The target was a DinB-like domain-containing protein from Chloroflexota.

Target sequence: MIHQLLSPAKALRTIRKTHALLVDLLRGVSQEQAETLRDGADGWSVLFVVCHLRDYEIIYRERIEAALTQERPTFTVVPNDELARRGAYAQQDLRAVLADLGSRRAELIARLEGLSDDQWRRQGIHPEQGPGTVLDMAINVGLHDVDHLEQIARCLEPLRRAEGRG

Starting minibinder sequence: DLIAALEEIQDIFDRVTDNLDTPDMSAEEVRAMLEALERRVERARPDLSDEEYEEIQQLMKRIRFLVRYLRLKER

Structure prediction before any mutation:
């Protein structure tokens, strides 16, 4: 349903805007705030979420490139805790990770802008979710962004209450 | 109809995000539109497959996020 109503152009506009929302939402957030503000008592910190988004940018790019160069490849899945361990998320610099993510998003968009209709229809296989096209994957970048934007906004809510007690 | 609801979701998203410094809608306006959309979707629920319903809920997350985002900016 949703994938039938979204064009490549709409998908690309969306992931540009979700990234812009992320940058705006994090404006003024300090490294200490990103390390300490969490999605509930047992939840991820802002820093963890941003590192996760950057790692998934790499993962989505790799899956898209595999679908473009191989015939219906099956993707591997790395658990989130393993990604966090490999990336040493607690030790990362918020602004450096955000800048790296932004650079990678610009490269992804540029890469996708050049695709033919046939390339957009190429598929890869997620071992749990099944087949998806390159277009499906681009749409999923945007959906994944929104899930984590909501999460970050929840993390930041106490900060805004303290600033705007009026 | 369902297509109209999906187009409205996209229009709200575009209106808020086209200029992040001066969003075209307030948090309260977006919340009111979200509530109306939720009622329309639930009223249509018997006519939707589980897959269609889930896809609409994924798009609705955009609007739910926008309410929270605008509240953070308006404070």

All structures and changes in binding described here were predicted by computation, and none was measured.

## Round 1: L6R+K61V

In the starting binder, Leu6 rested against target Met1 and Leu5, and Lys61 formed a salt bridge with target Asp147. With both replaced, the modelled interface deteriorated, and the starting design was kept. Arg6 reached only Leu5, while Val61 merely grazed the target. Charge beside a nonpolar patch, the lost bridge, or both may have been responsible.

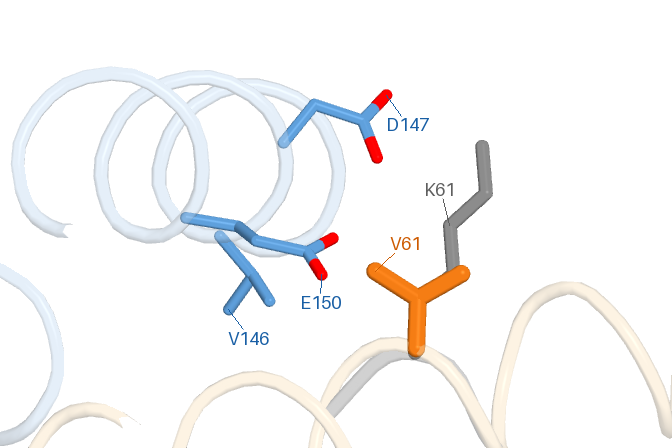
K61V near target Val146, Asp147 and Glu150, with the old side chain gray, the new one orange and target residues blue. Here and below, any dashes link polar atoms that lie close in one sampled model; a bond that most other predictions lack is treated as absent in the text.

## Round 2: R62H+R75Q

Binder Arg62 lay against target Val146, and Arg75 brushed target Arg160 and Arg161. The modelled interface improved, making this the best design so far. His62 met both Leu143 and Val146 of the target, while Gln75 stayed peripheral. A compact ring may suit that nonpolar patch, and removing a positive charge near two arginines may also have helped.

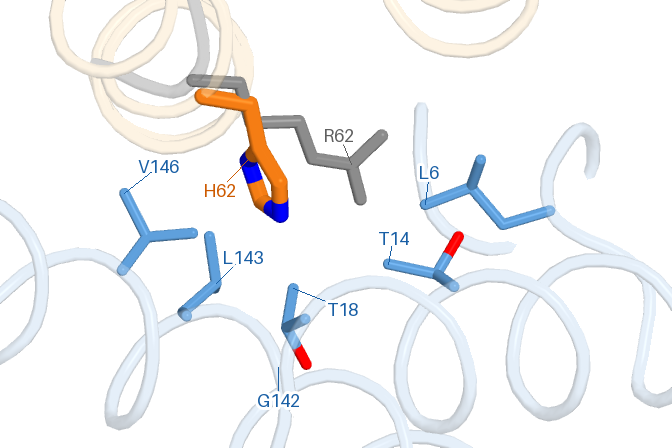
R62H among target residues including Gly142, Leu143 and Val146.

## Round 3: L59M+K73L

Binder Leu59 touched target Ile2 and Leu6; Lys73 paired with target Asp24, close to the like-charged Arg27. The modelled interface deteriorated sharply, and the pair was dropped. In a shifted pose, Met59 met target Ile2 and Leu5, but Leu73 had no stable partner. Losing the salt bridge may have let the binder slide.

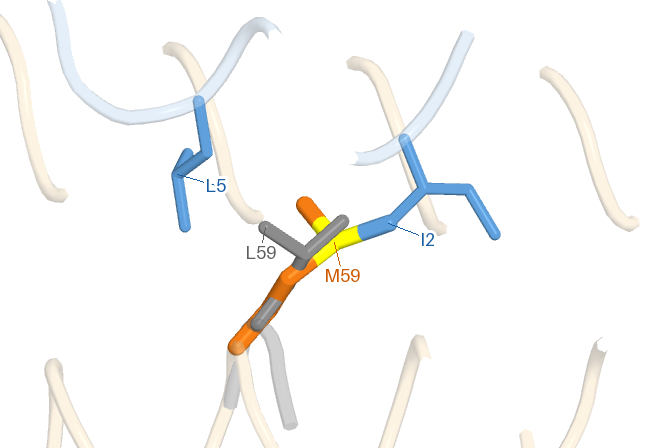
L59M beside target Ile2 and Leu5.

## Round 4: K73D+Q75E

Acids replaced binder Lys73, the partner of target Asp24, and Gln75, which skimmed the target's C-terminal end. A large deterioration of the modelled interface followed, so neither was kept. Neither acid held a contact, and the pose shifted, taking binder Phe13 off target Lys17 and Leu21. Repulsion between Asp73 and Asp24 plausibly contributed.

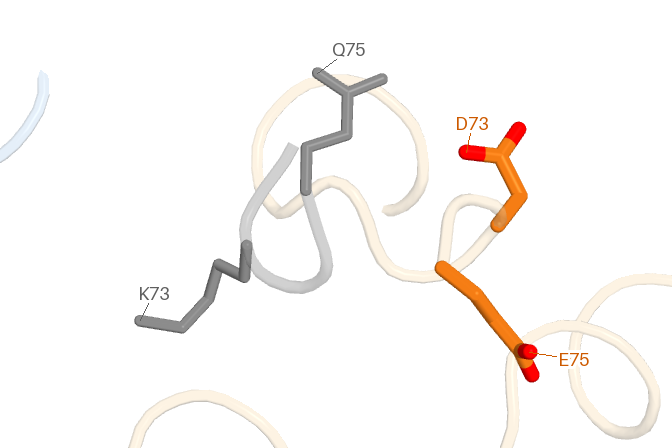
K73D+Q75E, with no target residue near enough to be drawn.

## Round 5: T17D+E55R

Binder Thr17 sat against target Lys17 and Leu21, and Glu55 against target Ile2. The modelled interface deteriorated greatly, and the best design so far stood. The binder docked differently, with Asp17 bridging to target Lys10 and Arg13 and Arg55 still on Ile2. A carboxylate may have been poorly tolerated beside Leu21, and new salt bridges did not guarantee a gain.

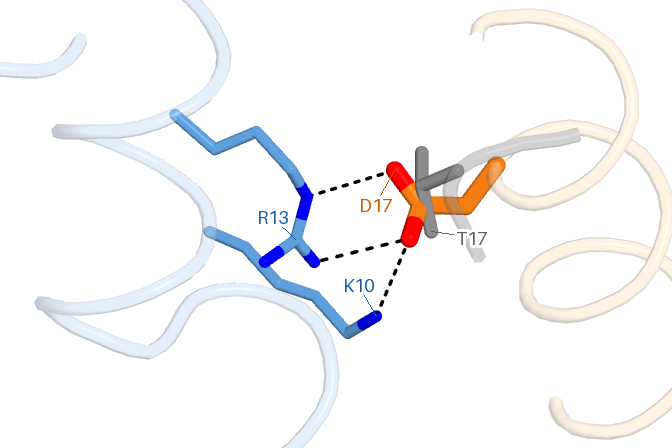
T17D with target Lys10 and Arg13.

## Round 6: R68V+R71L

In the binder's third helix, Arg68 touched target Ala153 and bridged to Glu150 and Glu157, whereas Arg71 had no lasting contact. These replacements made the modelled interface deteriorate severely and were discarded. Val68 scarcely reached Glu150, Leu71 stayed free, and binder Leu72 lost Ala153 and Glu157. A short, neutral side chain probably could not serve this acidic patch.

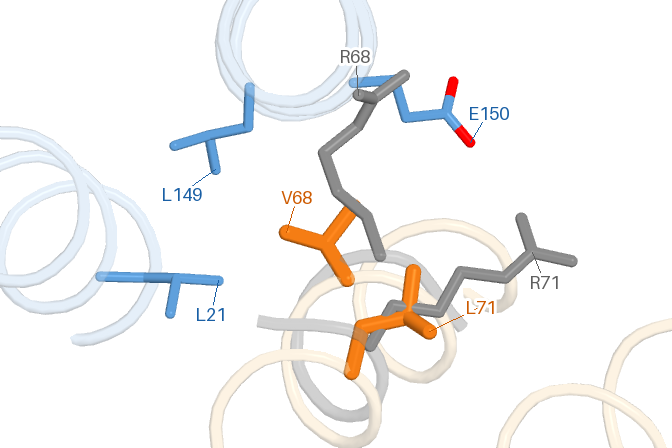
R68V+R71L with target Leu21, Leu149 and Glu150.

## Round 7: I3M+I56K

Binder Ile3 leaned on target Leu5, while Ile56 lightly touched target Ile2. The modelled interface deteriorated, so both isoleucines stayed. Met3 made no consistent contact, Lys56 only grazed Leu5, and binder Leu6 lost Ile2. Nonpolar packing around the target's N-terminus seems to have loosened.

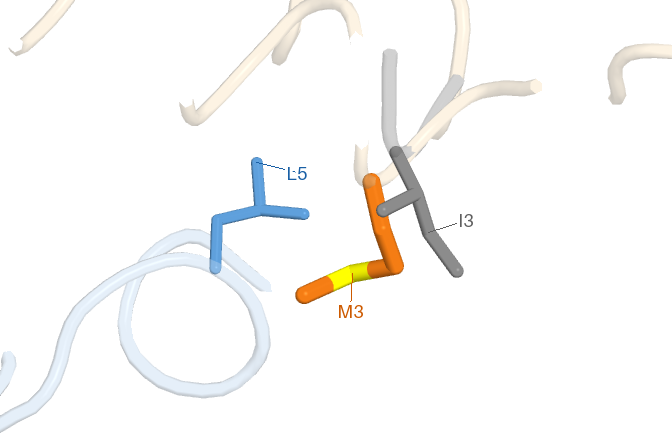
I3M with target Leu5.

## Round 8: F65M+K73N

Binder Phe65 nestled among target Leu21, Leu25, Leu149 and Glu150, and Lys73 bridged to target Asp24. Here the modelled interface deteriorated steeply, and the variant was set aside. In a different pose, Met65 lay on target Thr14, Gly142, Leu143 and Val146, while Asn73 hardly reached Leu21. The ring and the charge pair may both have helped locate the helix.

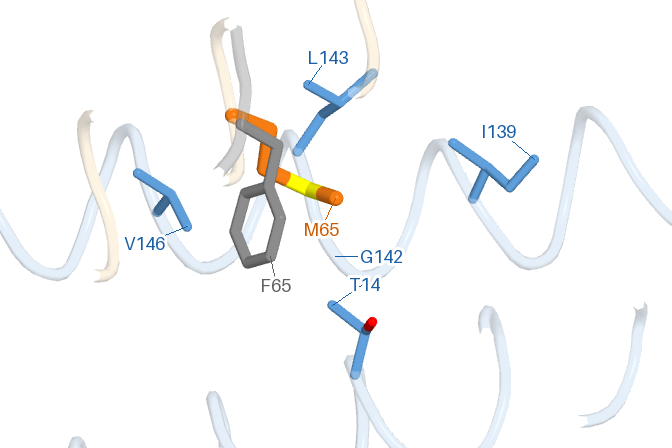
F65M near target Thr14, Gly142, Leu143 and Val146.

## Round 9: L66F+E74Q

Binder Leu66 contacted target Leu21, and Glu74 had no regular partner. The outcome was a large deterioration of the modelled interface, and neither replacement survived. Phe66 met target Thr14 as the pose shifted, and binder Phe13 moved from target Thr14, Lys17 and Leu21 to Leu6 and Lys10. The added ring may have crowded the centre of the interface.

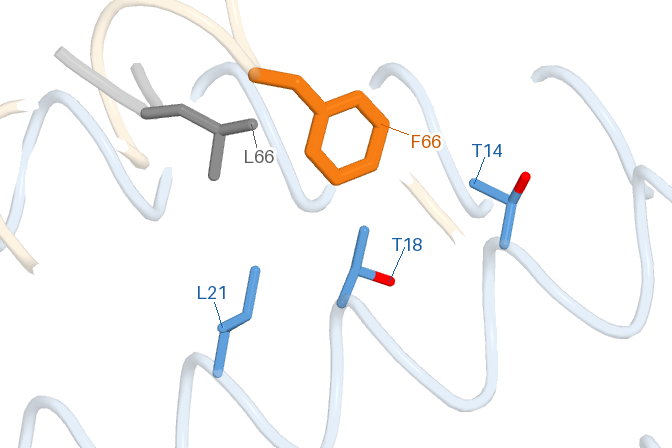
L66F with target Thr14, Thr18 and Leu21.

## Round 10: R71H+L72V

Binder Arg71 had no steady partner, but Leu72 lay along target Ala153, Glu157 and Arg160. Against the best design so far, the modelled interface deteriorated heavily, and the pair was rejected. The binder docked differently, placing Val72 in the leucine-rich target site formerly held by binder Phe65. Leucine's longer reach may have supported the original arrangement.

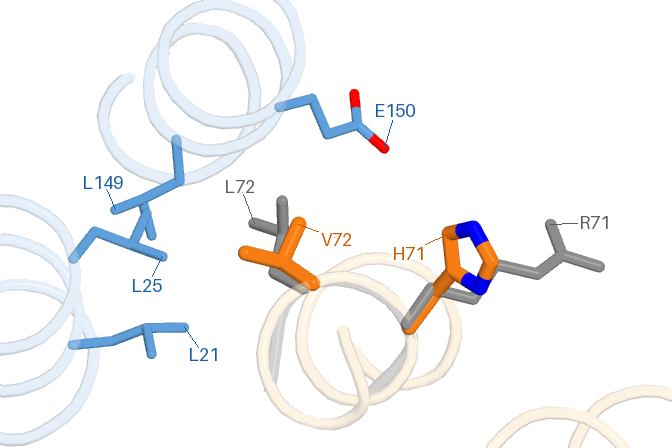
R71H+L72V with target Leu21, Leu25, Leu149 and Glu150.

## Round 11: L6V+Q10F

In the binder's first helix, Leu6 touched target Ile2 and Leu5, while Gln10 just reached target Lys10. The modelled interface improved, and both replacements were carried forward. Val6 met target Leu5 and Leu6, Phe10 covered target Leu6, Lys10 and Thr14, and binder Asp14 gained a salt bridge to Lys10. The ring probably filled underused space, perhaps helped by the smaller valine one turn away.

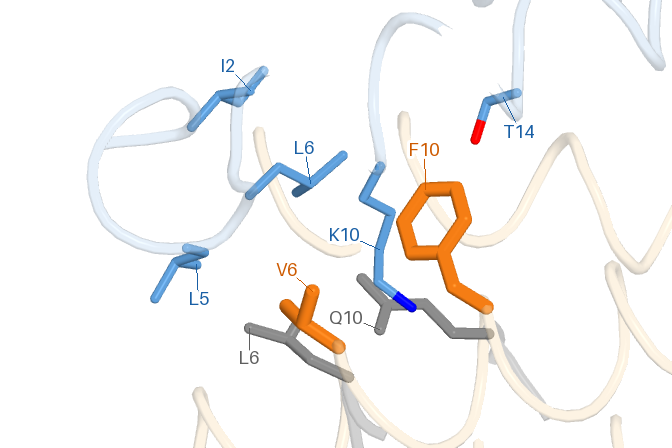
L6V+Q10F with target Ile2, Leu5, Leu6, Lys10 and Thr14.

## Round 12: V6F+K61F

Phenylalanines replaced binder Val6, on target Leu5 and Leu6, and Lys61, paired with target Asp147. The modelled interface deteriorated sharply, and both were dropped. Phe6 kept valine's partners, and Phe61 lay on target Val146 and Asp147 without a salt bridge. Binder Leu2, Asp14 and Glu55 lost contacts, suggesting that the extra bulk disturbed the surrounding fit.

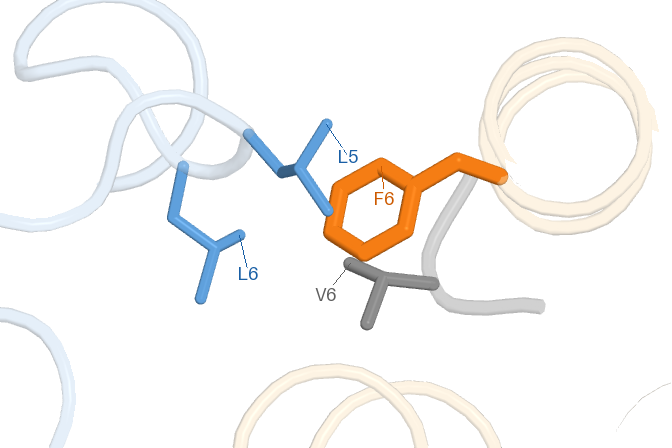
V6F beside target Leu5 and Leu6.

## Round 13: F13R+L20Y

Binder Phe13 spanned target Thr14, Lys17, Thr18 and Leu21, and its loop residue Leu20 touched target Ala20 and Leu21. Replacing them caused the modelled interface to deteriorate, so the originals remained. Tyr20 added a hydrogen bond to the Lys17 backbone. Arg13 made one to Thr14, but lost Thr18 and Leu21 and approached the target's own Arg13. Lost packing and repulsion probably outweighed the new bonds.

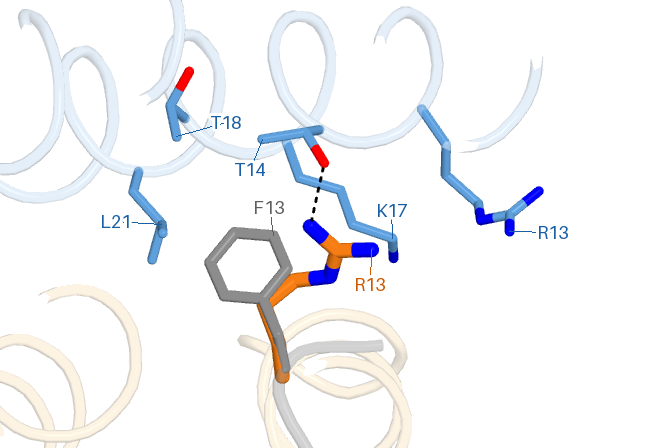
F13R with target Arg13, Thr14, Lys17, Thr18 and Leu21.

## Round 14: F10L+K73E

Binder Phe10 covered target Leu6, Lys10 and Thr14, and Lys73 paired with target Asp24. The modelled interface deteriorated greatly, and the variant was discarded. Its pose was too uncertain for contacts to be assigned. An acid facing Asp24 was a plausible cause, although the lost ring could also have mattered.

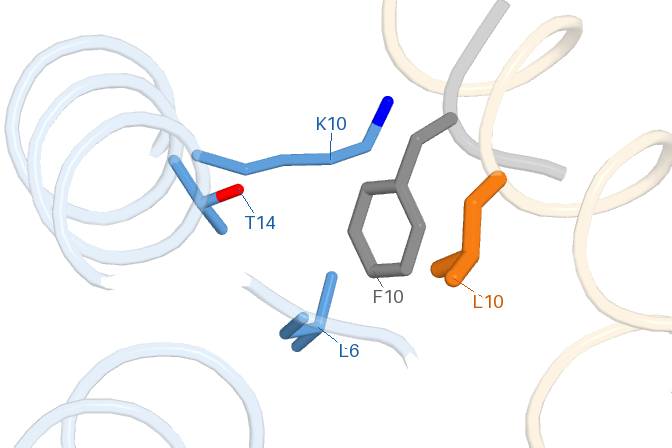
F10L with target Leu6, Lys10 and Thr14.

## Round 15: D14W+K61N

Binder Asp14 formed salt bridges with target Lys10, Arg13 and Lys17, as Lys61 did with target Asp147. The modelled interface was essentially unchanged, and the best design so far was retained. Trp14 lay against Lys10 and Arg13, Asn61 made only glancing contact, and binder Asp18 gained a bridge to Arg13. The new interactions may have offset those lost.

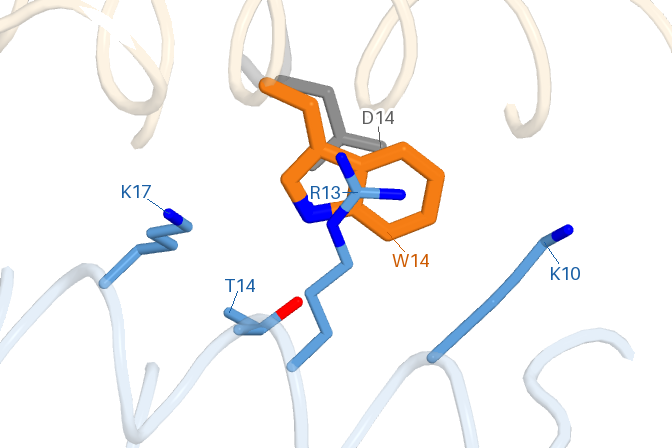
D14W with target Lys10, Arg13, Thr14 and Lys17.

## Round 16: Q58N+Q75R

Binder Gln58 touched target Leu143, and Gln75 skimmed target Arg160, Arg161 and Gly164. The modelled interface held about level, and neither replacement was adopted. Asn58 kept Leu143, while Arg75 bridged to target Glu157 but sat near Arg161, so attraction and repulsion may have cancelled.

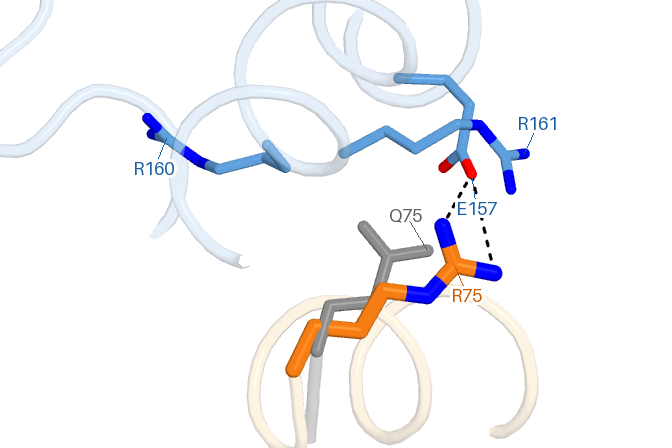
Q75R with target Glu157, Arg160 and Arg161.

## Round 17: I3L+R68K

Binder Ile3 rested on target Leu5, and Arg68 engaged target Glu150, Ala153 and Glu157. Little changed in the modelled interface, and the best design so far stood. Leu3 and Lys68 kept the same partners, salt bridges included, suggesting that chemical class mattered more here than exact shape.

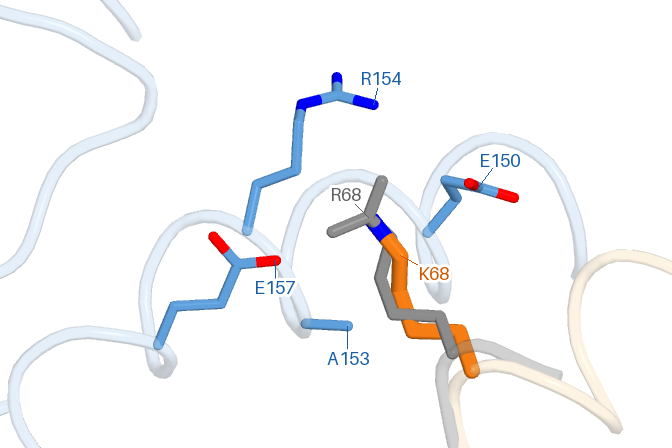
R68K with target Glu150, Ala153, Arg154 and Glu157.

## Round 18: F10L+R68E

This round replaced binder Phe10, on target Leu6, Lys10 and Thr14, and Arg68, bridged to target Glu150 and Glu157. The modelled interface deteriorated severely, and neither replacement was kept. Leu10 no longer reached Thr14, Glu68 had no stable contact, and binder Leu2 and Val6 left target Leu5. Charge reversal beside two glutamates probably hurt, possibly compounded by thinner packing.

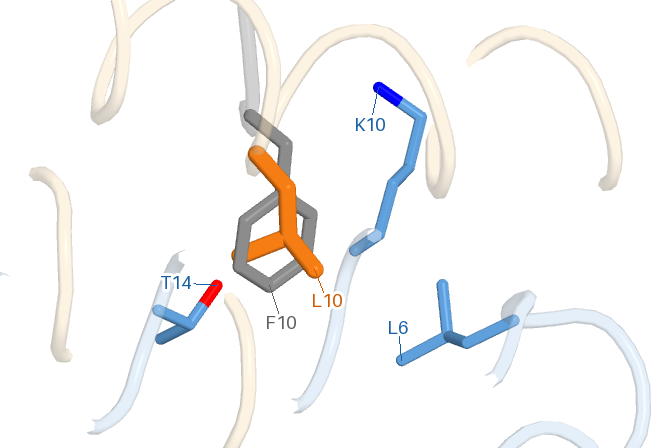
F10L near target Leu6, Lys10 and Thr14.

## The final design and what the predictions favored

The best design overall carried R62H+R75Q from round 2 and L6V+Q10F from round 11. Its modelled interface improved on the starting one and was predicted with confidence.

Final sequence: DLIAAVEEIFDIFDRVTDNLDTPDMSAEEVRAMLEALERRVERARPDLSDEEYEEIQQLMKHIRFLVRYLRLKEQ

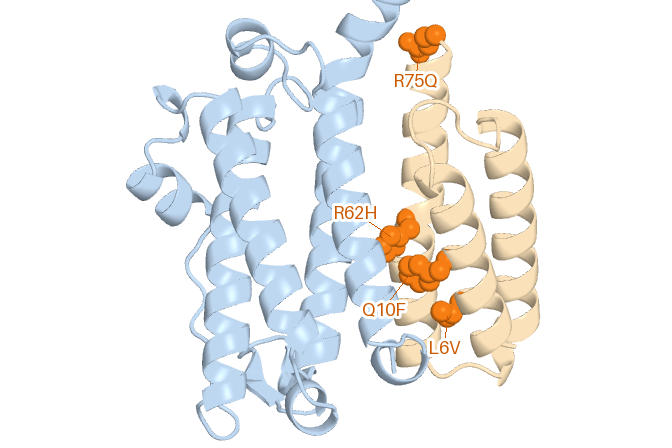
The whole final complex, with the target pale blue, the binder pale orange and side chains that differ from the start as orange spheres.

Because replacements always came in pairs, preferences at single positions remained inferences. On the binder's first helix, the predictions favored branched nonpolar side chains at 3 and 6 for the target's N-terminal leucines, and phenylalanines at 10 and 13 for the surface running from target Leu6 to Leu21. Binder Asp14 and Asp18 complemented the basic target residues alongside.

On the third helix, they favored His62 against target Leu143 and Val146, Phe65 and Leu66 around target Leu21, and Leu72 beside target Ala153. They also favored arginine or lysine at 68 for target Glu150 and Glu157, and lysine at 73 for target Asp24. Binder positions 14, 58, 61 and 75 tolerated some variation.

The predictions disfavored pairs that removed or reversed the positive charge at binder position 68 or 73, put charge at 6, 13 or 17, added an aromatic ring at 6 or 66, or shrank the side chain at 10, 65 or 72.